Student: The binder, an antibody Fv, covers a patch of helices and short loops on a HEAT repeat domain-containing protein from Azospirillum argentinense.

The target sequence is: METLIRLLQTDLSAEDAAEVPAVIKDVSQDNERTAAAAVRLRGMLSKLGKPAHDVAIKVISDIASATAKKFLGL

The starting design is: VH: EVQLQQSGAELVRPGASVKLSCTASGFTFTKHFMHWVKQRPEQGLEWIGRINPYSGDTEYDPSFQGKATITADTSSNTAYLELSSLTSEDTAVYYCTRRSESTRNGMDYWGQGTSVTVSS VL: DIQMTQSPASLSASVGETVTITCRASGNLYGEVAWYQQKQGKSPQLLVYNTNNLADGVPSRFSGSGSGTQYSLKINSLQPEDFGSYYCQHTDFAGIVTFGGGTKLEVK

Structure prediction before any mutation:
Amino acid sequence: METLIRLLQTDLSAEDAAEVPAVIKDVSQDNERTAAAAVRLRGMLSKLGKPAHDVAIKVISDIASATAKKFLGL
Amino acid sequence: EVQLQQSGAELVRPGASVKLSCTASGFTFTKHFMHWVKQRPEQGLEWIGRINPYSGDTEYDPSFQGKATITADTSSNTAYLELSSLTSEDTAVYYCTRRSESTRNGMDYWGQGTSVTVSS
Amino acid sequence: DIQMTQSPASLSASVGETVTITCRASGNLYGEVAWYQQKQGKSPQLLVYNTNNLADGVPSRFSGSGSGTQYSLKINSLQPEDFGSYYCQHTDFAGIVTFGGGTKLEVK
């Protein structure tokens, strides 16, 4: 989880990077915000270069809730 | 145009602290990570750390933990570097630089540098 | 920790020559490499980002290349304004920035 947060923060704008901890927390949990967080995370992933994207997908597959995986297409 | 204006040269004694400033203009300050880089005389570039001005989050090179403190003030579009417990090893030029939003790994604009001289 | 070795440390060349500066790393850099030029007494300036993308305003005689653990900056047909120091830079996935040790390019 911490590794994914830093990877995303490194590759995003400062504004988008500021949202990452909350988005990842909600994606890893199964709560009322999880679906919205997964959609937001999908948008963030689309901004990554391929090497970072491939690493991020591997980590997300390990930490994301089943609800979040459904919205991410995993 | 994009500018990073750094504060003037500092002559300080060992054991003191100094706080350097870097004022941004010509871009949205909160969209760009701000980095600090050290260059000792006739030496290469050393990364000190960076701040996310939007959130206040910081990251430092391990060798600067406890030496450097980076802050930012979004109301004045200014980043700061504080160096504590100064020694002769801190004599250097200090640059602020921004990371480009569109060039995610590039420092596309640099301040003019601030010379810090630590002498007895 | 990724260690970066930049070579050569110094280089003498004449105007019109082609030179290549290399960075080698202890681990995969995933193309997260930038190159900077620093003329004496001046701030560094970005030349290349993400391995092979020229920054705005950089002449096409500069080019970057590489993959994995080895990356290069090539300067075709050196001009008088190209003499100075050059640095490679990597940012890892944790956000730690590392610079190469630098290459001083001097007129022969």
């Amino acid at each position: 989880m911490e590794t994914l947060i830093r990877l995303l923060q490194t590759d995003l704008s400062a504004e988008d990077a500021a949202e990452v901890p909350a988005v990842i927390k909600d994606v890893s949990q199964d709560n009322e915000r999880t679906a919205a967080a997964a959609v937001r995370l999908r948008g963030m992933l689309s901004k990554l270069g391929k090497p970072a994207h491939d690493v991020a997908i591997k980590v997300i597959s390990d930490i994301a809730s089943a609800t979040a995986k459904k919205f991410l297409g995993l | 145009e994009v500018q990073l204006q750094q504060s003037g040269a500092e002559l300080v004694r060992p054991g003191a602290s100094v706080k350097l400033s870097c004022t941004a203009s010509g871009f949205t300050f909160t969209k760009h990570f701000m980095h600090w880089v050290k260059q000792r005389p006739e030496q290469g570039l050393e990364w000190i750390g960076r701040i996310n001005p939007y959130s206040g989050d910081t990251e430092y090179d391990p060798s600067f933990q406890g030496k450097a403190t980076i802050t930012a003030d979004t109301s004045s579009n200014t980043a700061y570097l504080e160096l504590s417990s100064l020694t002769s090893e801190d004599t250097a030029v200090y640059y602020c630089t921004r990371r480009s939003e569109s060039t995610r790994n590039g420092m596309d604009y640099w301040g003019q540098g601030t010379s810090v001289t630590v002498s007895s | 920790d990724i260690q970066m070795t930049q070579s050569p440390a110094s280089l003498s060349a004449s105007v019109g020559e082609t030179v290549t500066i290399t960075c080698r790393a202890s681990g995969n850099l995933y193309g997260e490499v930038a190159w900077y030029q620093q003329k004496q007494g001046k701030s560094p300036q970005l030349l290349v980002y993400n391995t092979n993308n020229l920054a705005d305003g950089v002449p096409s005689r500069f080019s970057g290349s590489g993959s994995g653990t080895q990356y290069s900056l090539k300067i075709n047909s050196l001009q008088p304004e190209d003499f100075g120091s050059y640095y490679c830079q990597h940012t890892d996935f944790a956000g730690i920035v590392t610079f190469g040790g630098g290459t001083k390019l001097e007129v022969k």

What does that surface offer?

Tutor: The target presents charged Arg6, Asp11 and Glu15, small nonpolar Ala14, Ala17 and Ala18, and a hydrophobic area around Leu7, Pro51 and Ala52. Antibody residues are marked heavy or light and numbered sequentially along each chain. All structures and outcomes here come from computation, not from experiment.

Student: What happens with heavy Asn52Phe, in CDR-H2?

Tutor: The calculation strongly disfavors it. The asparagine lies against target Ala14 and hydrogen-bonds to its backbone, while the phenylalanine candidate cannot be placed reliably. The ring cannot make that bond and may be too bulky.

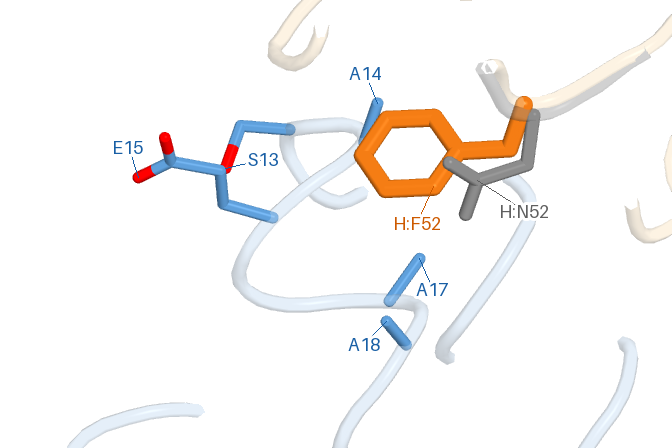
Heavy Asn52Phe is overlaid on the earlier pose near target Ala14, Glu15 and Ala17, with the old side chain gray, the new one orange and target residues blue. Throughout, dashed lines are the polar contacts of just the one model drawn; the text goes by what most predictions agree on, which may be fewer bonds.

Student: And heavy Ser55Asn, in the same loop?

Tutor: This candidate is favored and becomes the working design. Serine only grazes target Ala18, whereas the longer asparagine rests against it. That extra reach may explain the gain, although light Phe93 loses contact with target Val55.

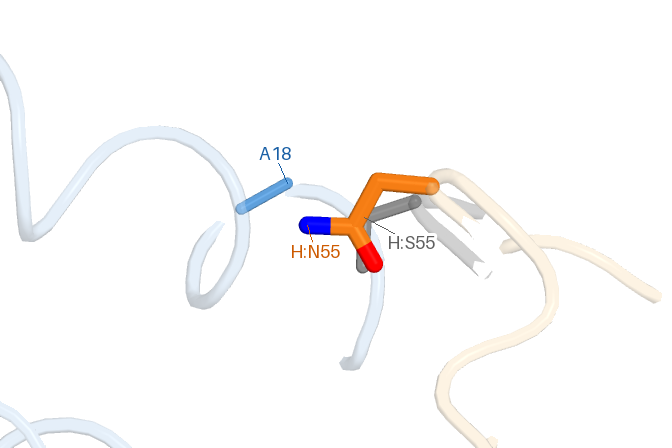
Heavy Ser55Asn is shown with target Ala18.

Student: What about light Glu32Leu, in CDR-L1?

Tutor: It is disfavored. Glutamate sits near target Asp11, a like charge, and leucine hardly reaches that residue. Removing a repulsion might be expected to help, so the contacts do not explain this result.

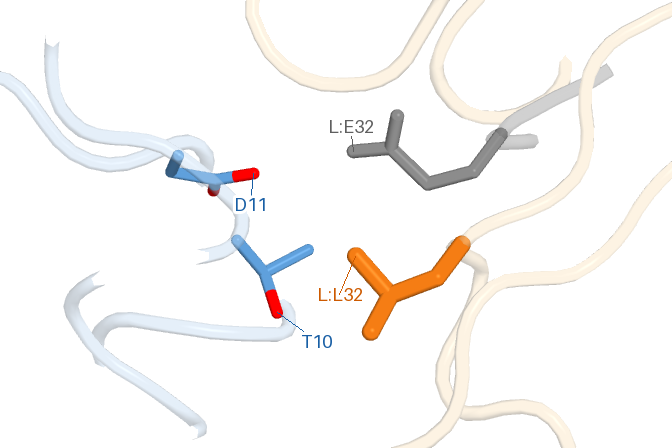
Light Glu32Leu is shown with target Thr10 and Asp11.

Student: How does heavy Glu101Tyr fare, in CDR-H3?

Tutor: It is strongly disfavored by the calculation. Glutamate only brushes target Leu12 and Ser13, yet tyrosine leaves the complex without a dependable arrangement. The site may need the charge or lack room for a ring.

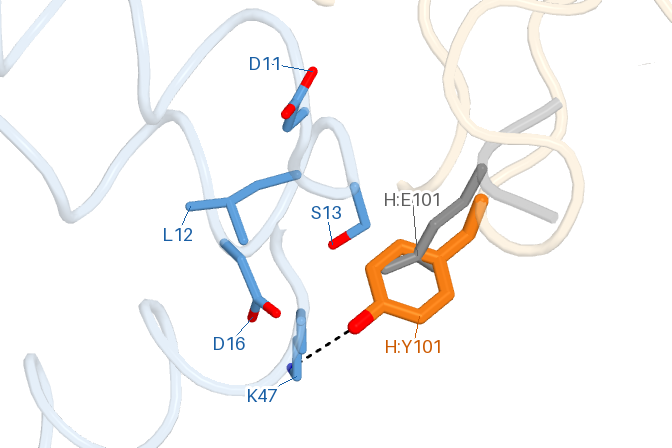
Heavy Glu101Tyr appears with target Leu12, Ser13, Asp16 and Lys47.

Student: What does heavy Asn105Arg do, further along that loop?

Tutor: The calculation strongly favors it, and it joins the working design. Asparagine's hydrogen bond to target Asp11 goes, and arginine has no consistent partner in this model, while heavy Thr30 gains a hydrogen bond to target Glu15. Positive charge may suit this acidic stretch, but the direct contacts do not account for so large a gain.

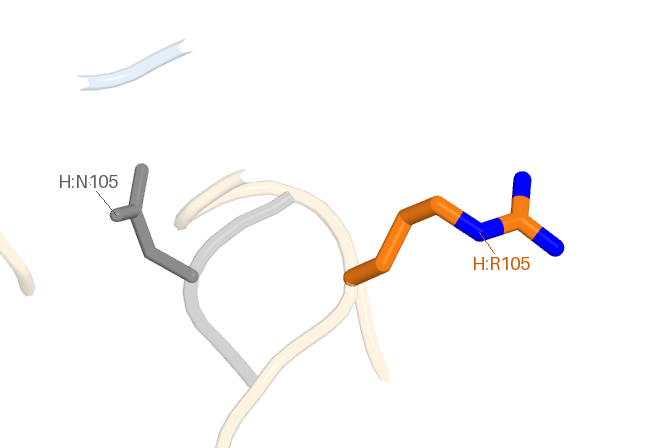
Heavy Asn105Arg is shown with the old binder overlaid on the new pose and no target residue near enough to draw.

Student: And nearby heavy Ser102Asp?

Tutor: That change is strongly disfavored. Serine rests against target Asp11, but aspartate keeps no lasting contact, and heavy Arg104 loses its salt bridge to the same residue. Repulsion between the two aspartates is a likely cause.

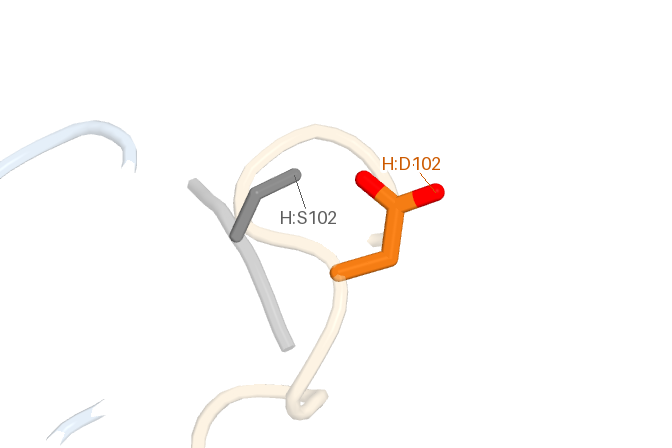
Heavy Ser102Asp is shown with the old binder overlaid on the new pose and no target residue within drawing range.

Student: Back in CDR-H2, what about heavy Tyr54Val?

Tutor: It is favored and carried forward. Valine keeps tyrosine's contacts with target Glu15 and Ala18 and adds Ala14, so a compact branched group may fit these alanines better. New hydrogen bonds join the heavy Thr58 backbone to target Arg6, and heavy Glu101 to the target Ser13 backbone. Meanwhile, heavy Asn55 leaves target Ala18, and heavy Arg99 loses its bond to the target Thr10 backbone.

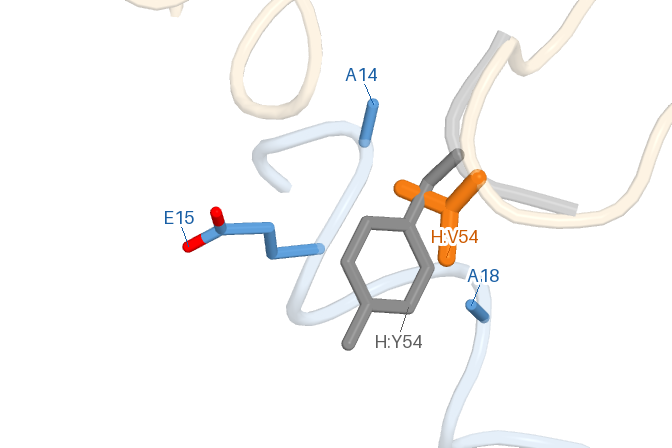
Heavy Tyr54Val is shown with target Ala14, Glu15 and Ala18.

Student: How does light Phe93Trp compare, in CDR-L3?

Tutor: The calculation disfavors it. Both residues form a backbone hydrogen bond with target Leu7 and lie against Leu7, Pro51 and Ala52, and tryptophan also reaches Val55. However, heavy Glu101 loses its bond to target Ser13 and a salt bridge with target Lys47. The larger ring may shift the binder at a cost elsewhere.

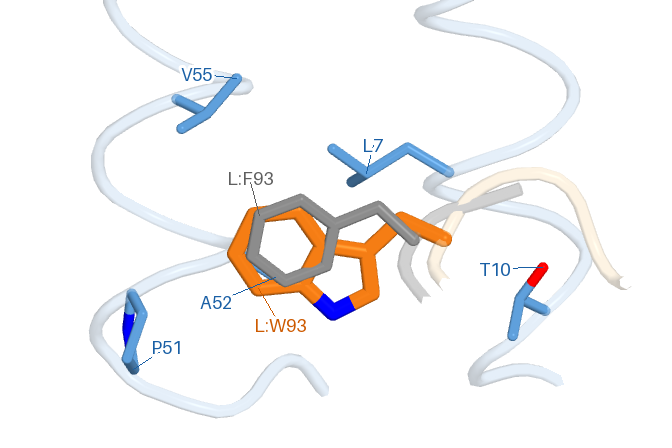
Light Phe93Trp appears with target Leu7, Pro51, Ala52 and Val55.

Student: What comes of heavy Arg99Tyr, in CDR-H3?

Tutor: This candidate is strongly disfavored. Arginine donates a hydrogen bond to the backbone of target Leu12, and with tyrosine the placement becomes uncertain. A rigid ring probably cannot reproduce arginine's flexible reach.

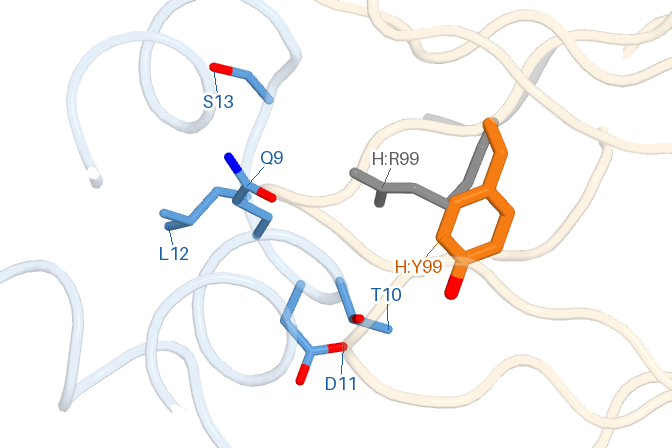
Heavy Arg99Tyr is overlaid on the earlier pose near target Thr10, Asp11 and Leu12.

Student: And heavy Phe33Gly, in CDR-H1?

Tutor: It is disfavored by a wide margin. Phenylalanine covers target Ala14 and Ala17, and with glycine no trustworthy complex emerges. Those small side chains seem to need a broad nonpolar partner here.

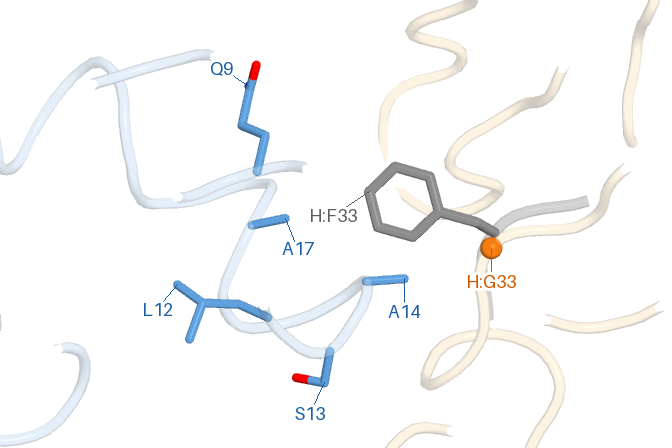
Heavy Phe33Gly is shown with target residues including Ala14 and Ala17.

Student: What about heavy Asn52Tyr?

Tutor: The calculation strongly disfavors it. Like phenylalanine, tyrosine yields no reliable placement. Its hydroxyl apparently cannot stand in for the small amide that bonds to the target Ala14 backbone.

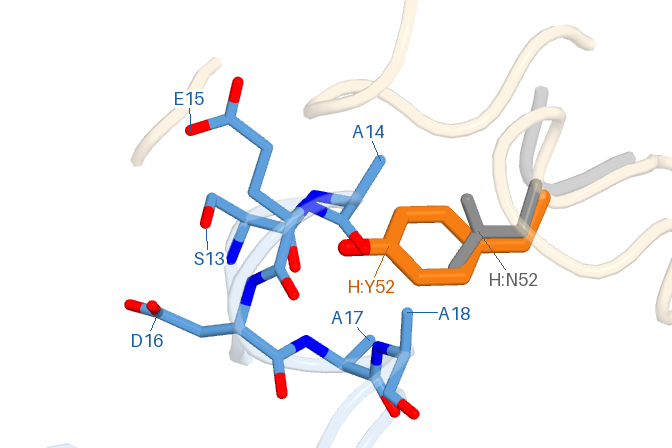
Heavy Asn52Tyr is overlaid on the earlier pose near target Ala14, Ala17 and Ala18.

Student: How does light Gly95Gln do, in CDR-L3?

Tutor: It comes out strongly disfavored. Glycine's backbone hydrogen-bonds to target Thr10, whereas glutamine only skims Gln9 and Thr10. The bonds from heavy Thr58 and Glu101 to target Arg6 and Ser13 also disappear, suggesting that the added side chain prevents a close approach.

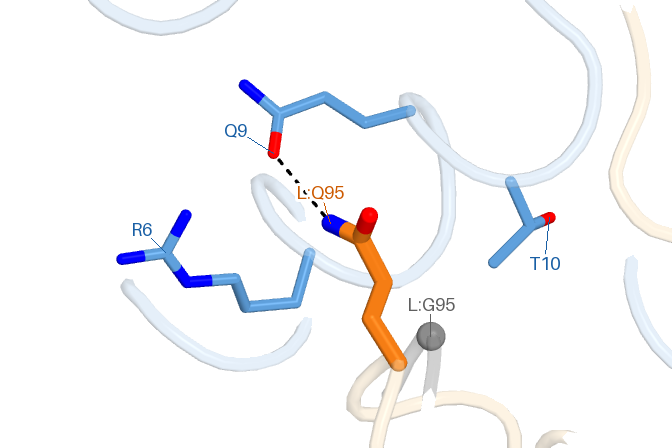
Light Gly95Gln appears with target Arg6, Gln9 and Thr10.

Student: And next door, light Ala94Glu?

Tutor: That change is disfavored. Alanine grazes target Arg6 and Thr10, while glutamate grazes Thr3 and Arg6 without forming a salt bridge. Heavy Thr58 and Glu101 again lose their hydrogen bonds, which may outweigh the contacts gained elsewhere.

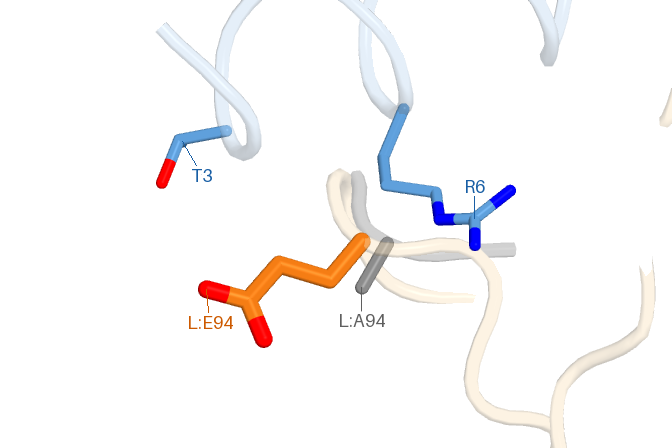
Light Ala94Glu is shown with target Thr3 and Arg6.

Student: What happens with heavy Arg99Glu?

Tutor: The charge reversal is strongly disfavored. The bond to the target Leu12 backbone goes with nothing stable in its place, and heavy Glu101 loses its links to target Ser13 and Lys47. Glutamate cannot donate that hydrogen bond, which probably matters.

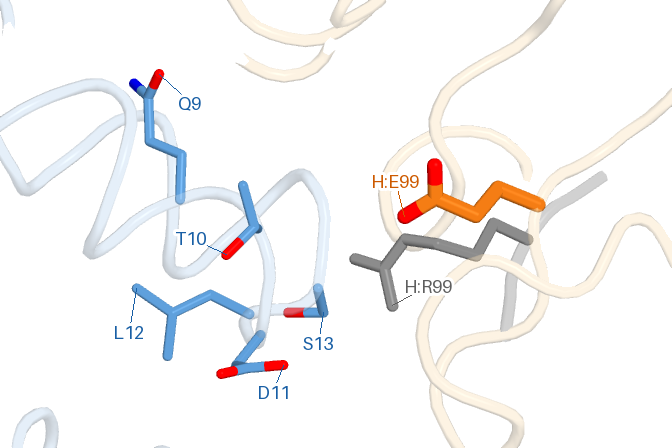
Heavy Arg99Glu appears with target Gln9 through Ser13.

Student: And heavy Arg99Gly?

Tutor: It too is strongly disfavored. Glycine holds no contact, and the same heavy Glu101 links vanish, although heavy Arg104 settles against target Asp11. Since aromatic, acidic and tiny replacements all fare badly, losing arginine itself is the likely problem.

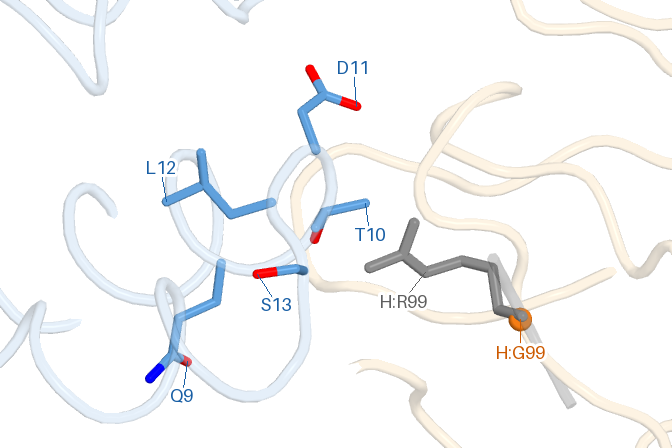
Heavy Arg99Gly is shown with target Gln9 through Ser13.

Student: What does heavy Asn52Ile give?

Tutor: The calculation disfavors it heavily. Isoleucine touches target Ala14, Ala17 and Ala18 but lacks asparagine's bond to the Ala14 backbone. Together with the aromatic candidates, this suggests that the bond is worth more than added nonpolar contact.

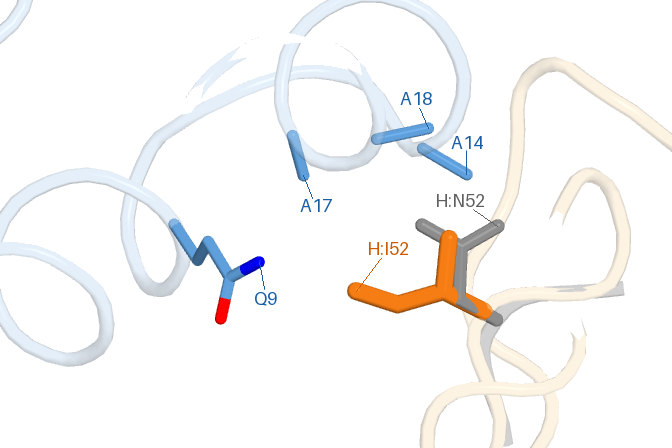
Heavy Asn52Ile appears with target Gln9, Ala14, Ala17 and Ala18.

Student: How about heavy Val54Lys?

Tutor: Lysine is disfavored. Like the original tyrosine, it meets target Glu15 and Ala18 but misses Ala14, and heavy Thr30 loses its hold on target Glu15. Valine's fit appears more useful than a positive charge beside that glutamate.

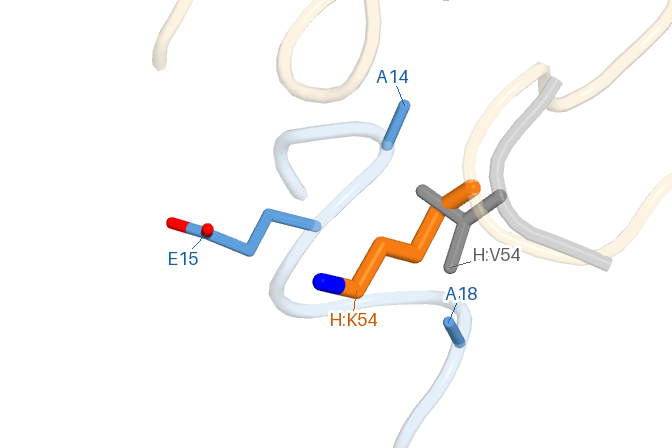
Heavy Val54Lys is shown with target Ala14, Glu15 and Ala18.

Student: And light Tyr30Glu, in CDR-L1?

Tutor: The calculation is about neutral, so the working design keeps tyrosine. Either side chain rests against target Pro51, suggesting that this contact does not require a ring.

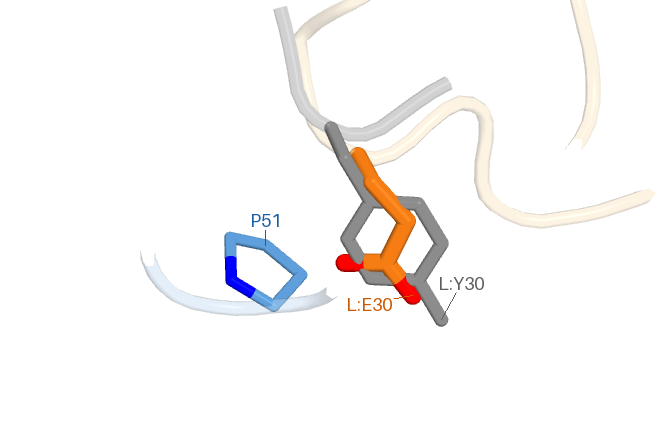
Light Tyr30Glu is shown with target Pro51.

Student: Which design is best overall?

Tutor: The one carrying heavy Ser55Asn, Asn105Arg and Tyr54Val, which is strongly favored over the start and has a confidently predicted interface. In this model heavy Arg105 does find partners, lying against target Thr10 and forming a salt bridge with Asp11.

Its sequence is: VH: EVQLQQSGAELVRPGASVKLSCTASGFTFTKHFMHWVKQRPEQGLEWIGRINPVNGDTEYDPSFQGKATITADTSSNTAYLELSSLTSEDTAVYYCTRRSESTRRGMDYWGQGTSVTVSS VL: DIQMTQSPASLSASVGETVTITCRASGNLYGEVAWYQQKQGKSPQLLVYNTNNLADGVPSRFSGSGSGTQYSLKINSLQPEDFGSYYCQHTDFAGIVTFGGGTKLEVK

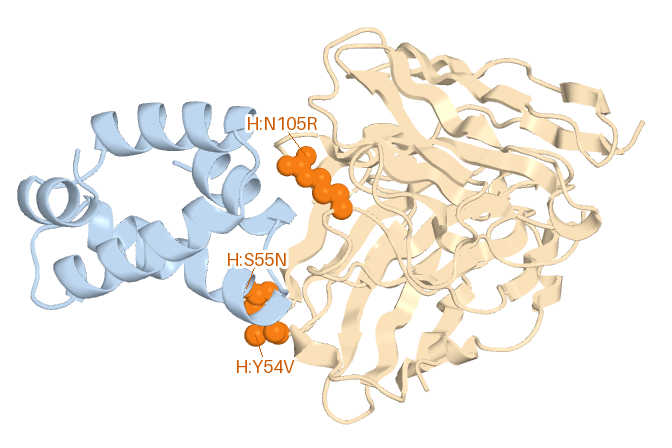
The whole final complex is shown with the target pale blue, the binder pale orange and the side chains that differ from the start as orange spheres.

Student: So what does this target want from a binder?

Tutor: The predictions favor hydrogen bonds to its backbone, from a small amide at heavy 52 to target Ala14 and from arginine at heavy 99 to target Leu12. They favor covering the target's alanines with heavy Phe33 and compact heavy Val54. On the light chain, they prefer Phe93 to a larger ring over the hydrophobic area, and Gly95 for a close approach to target Thr10.

Complementary charges surround this core in the model: heavy Arg105 meets target Asp11, heavy Glu101 meets target Lys47, and heavy Asp57 and Glu59, both untested, meet target Arg6. Asparagine is preferred to serine at heavy 55, and light 30 tolerates glutamate.

The predictions argue against aspartate at heavy 102, glutamate at light 94, leucine at light 32 and rings at heavy 52, 99 or 101. Above all, they disfavor giving up a hydrogen bond to the target's backbone, even in exchange for more nonpolar contact.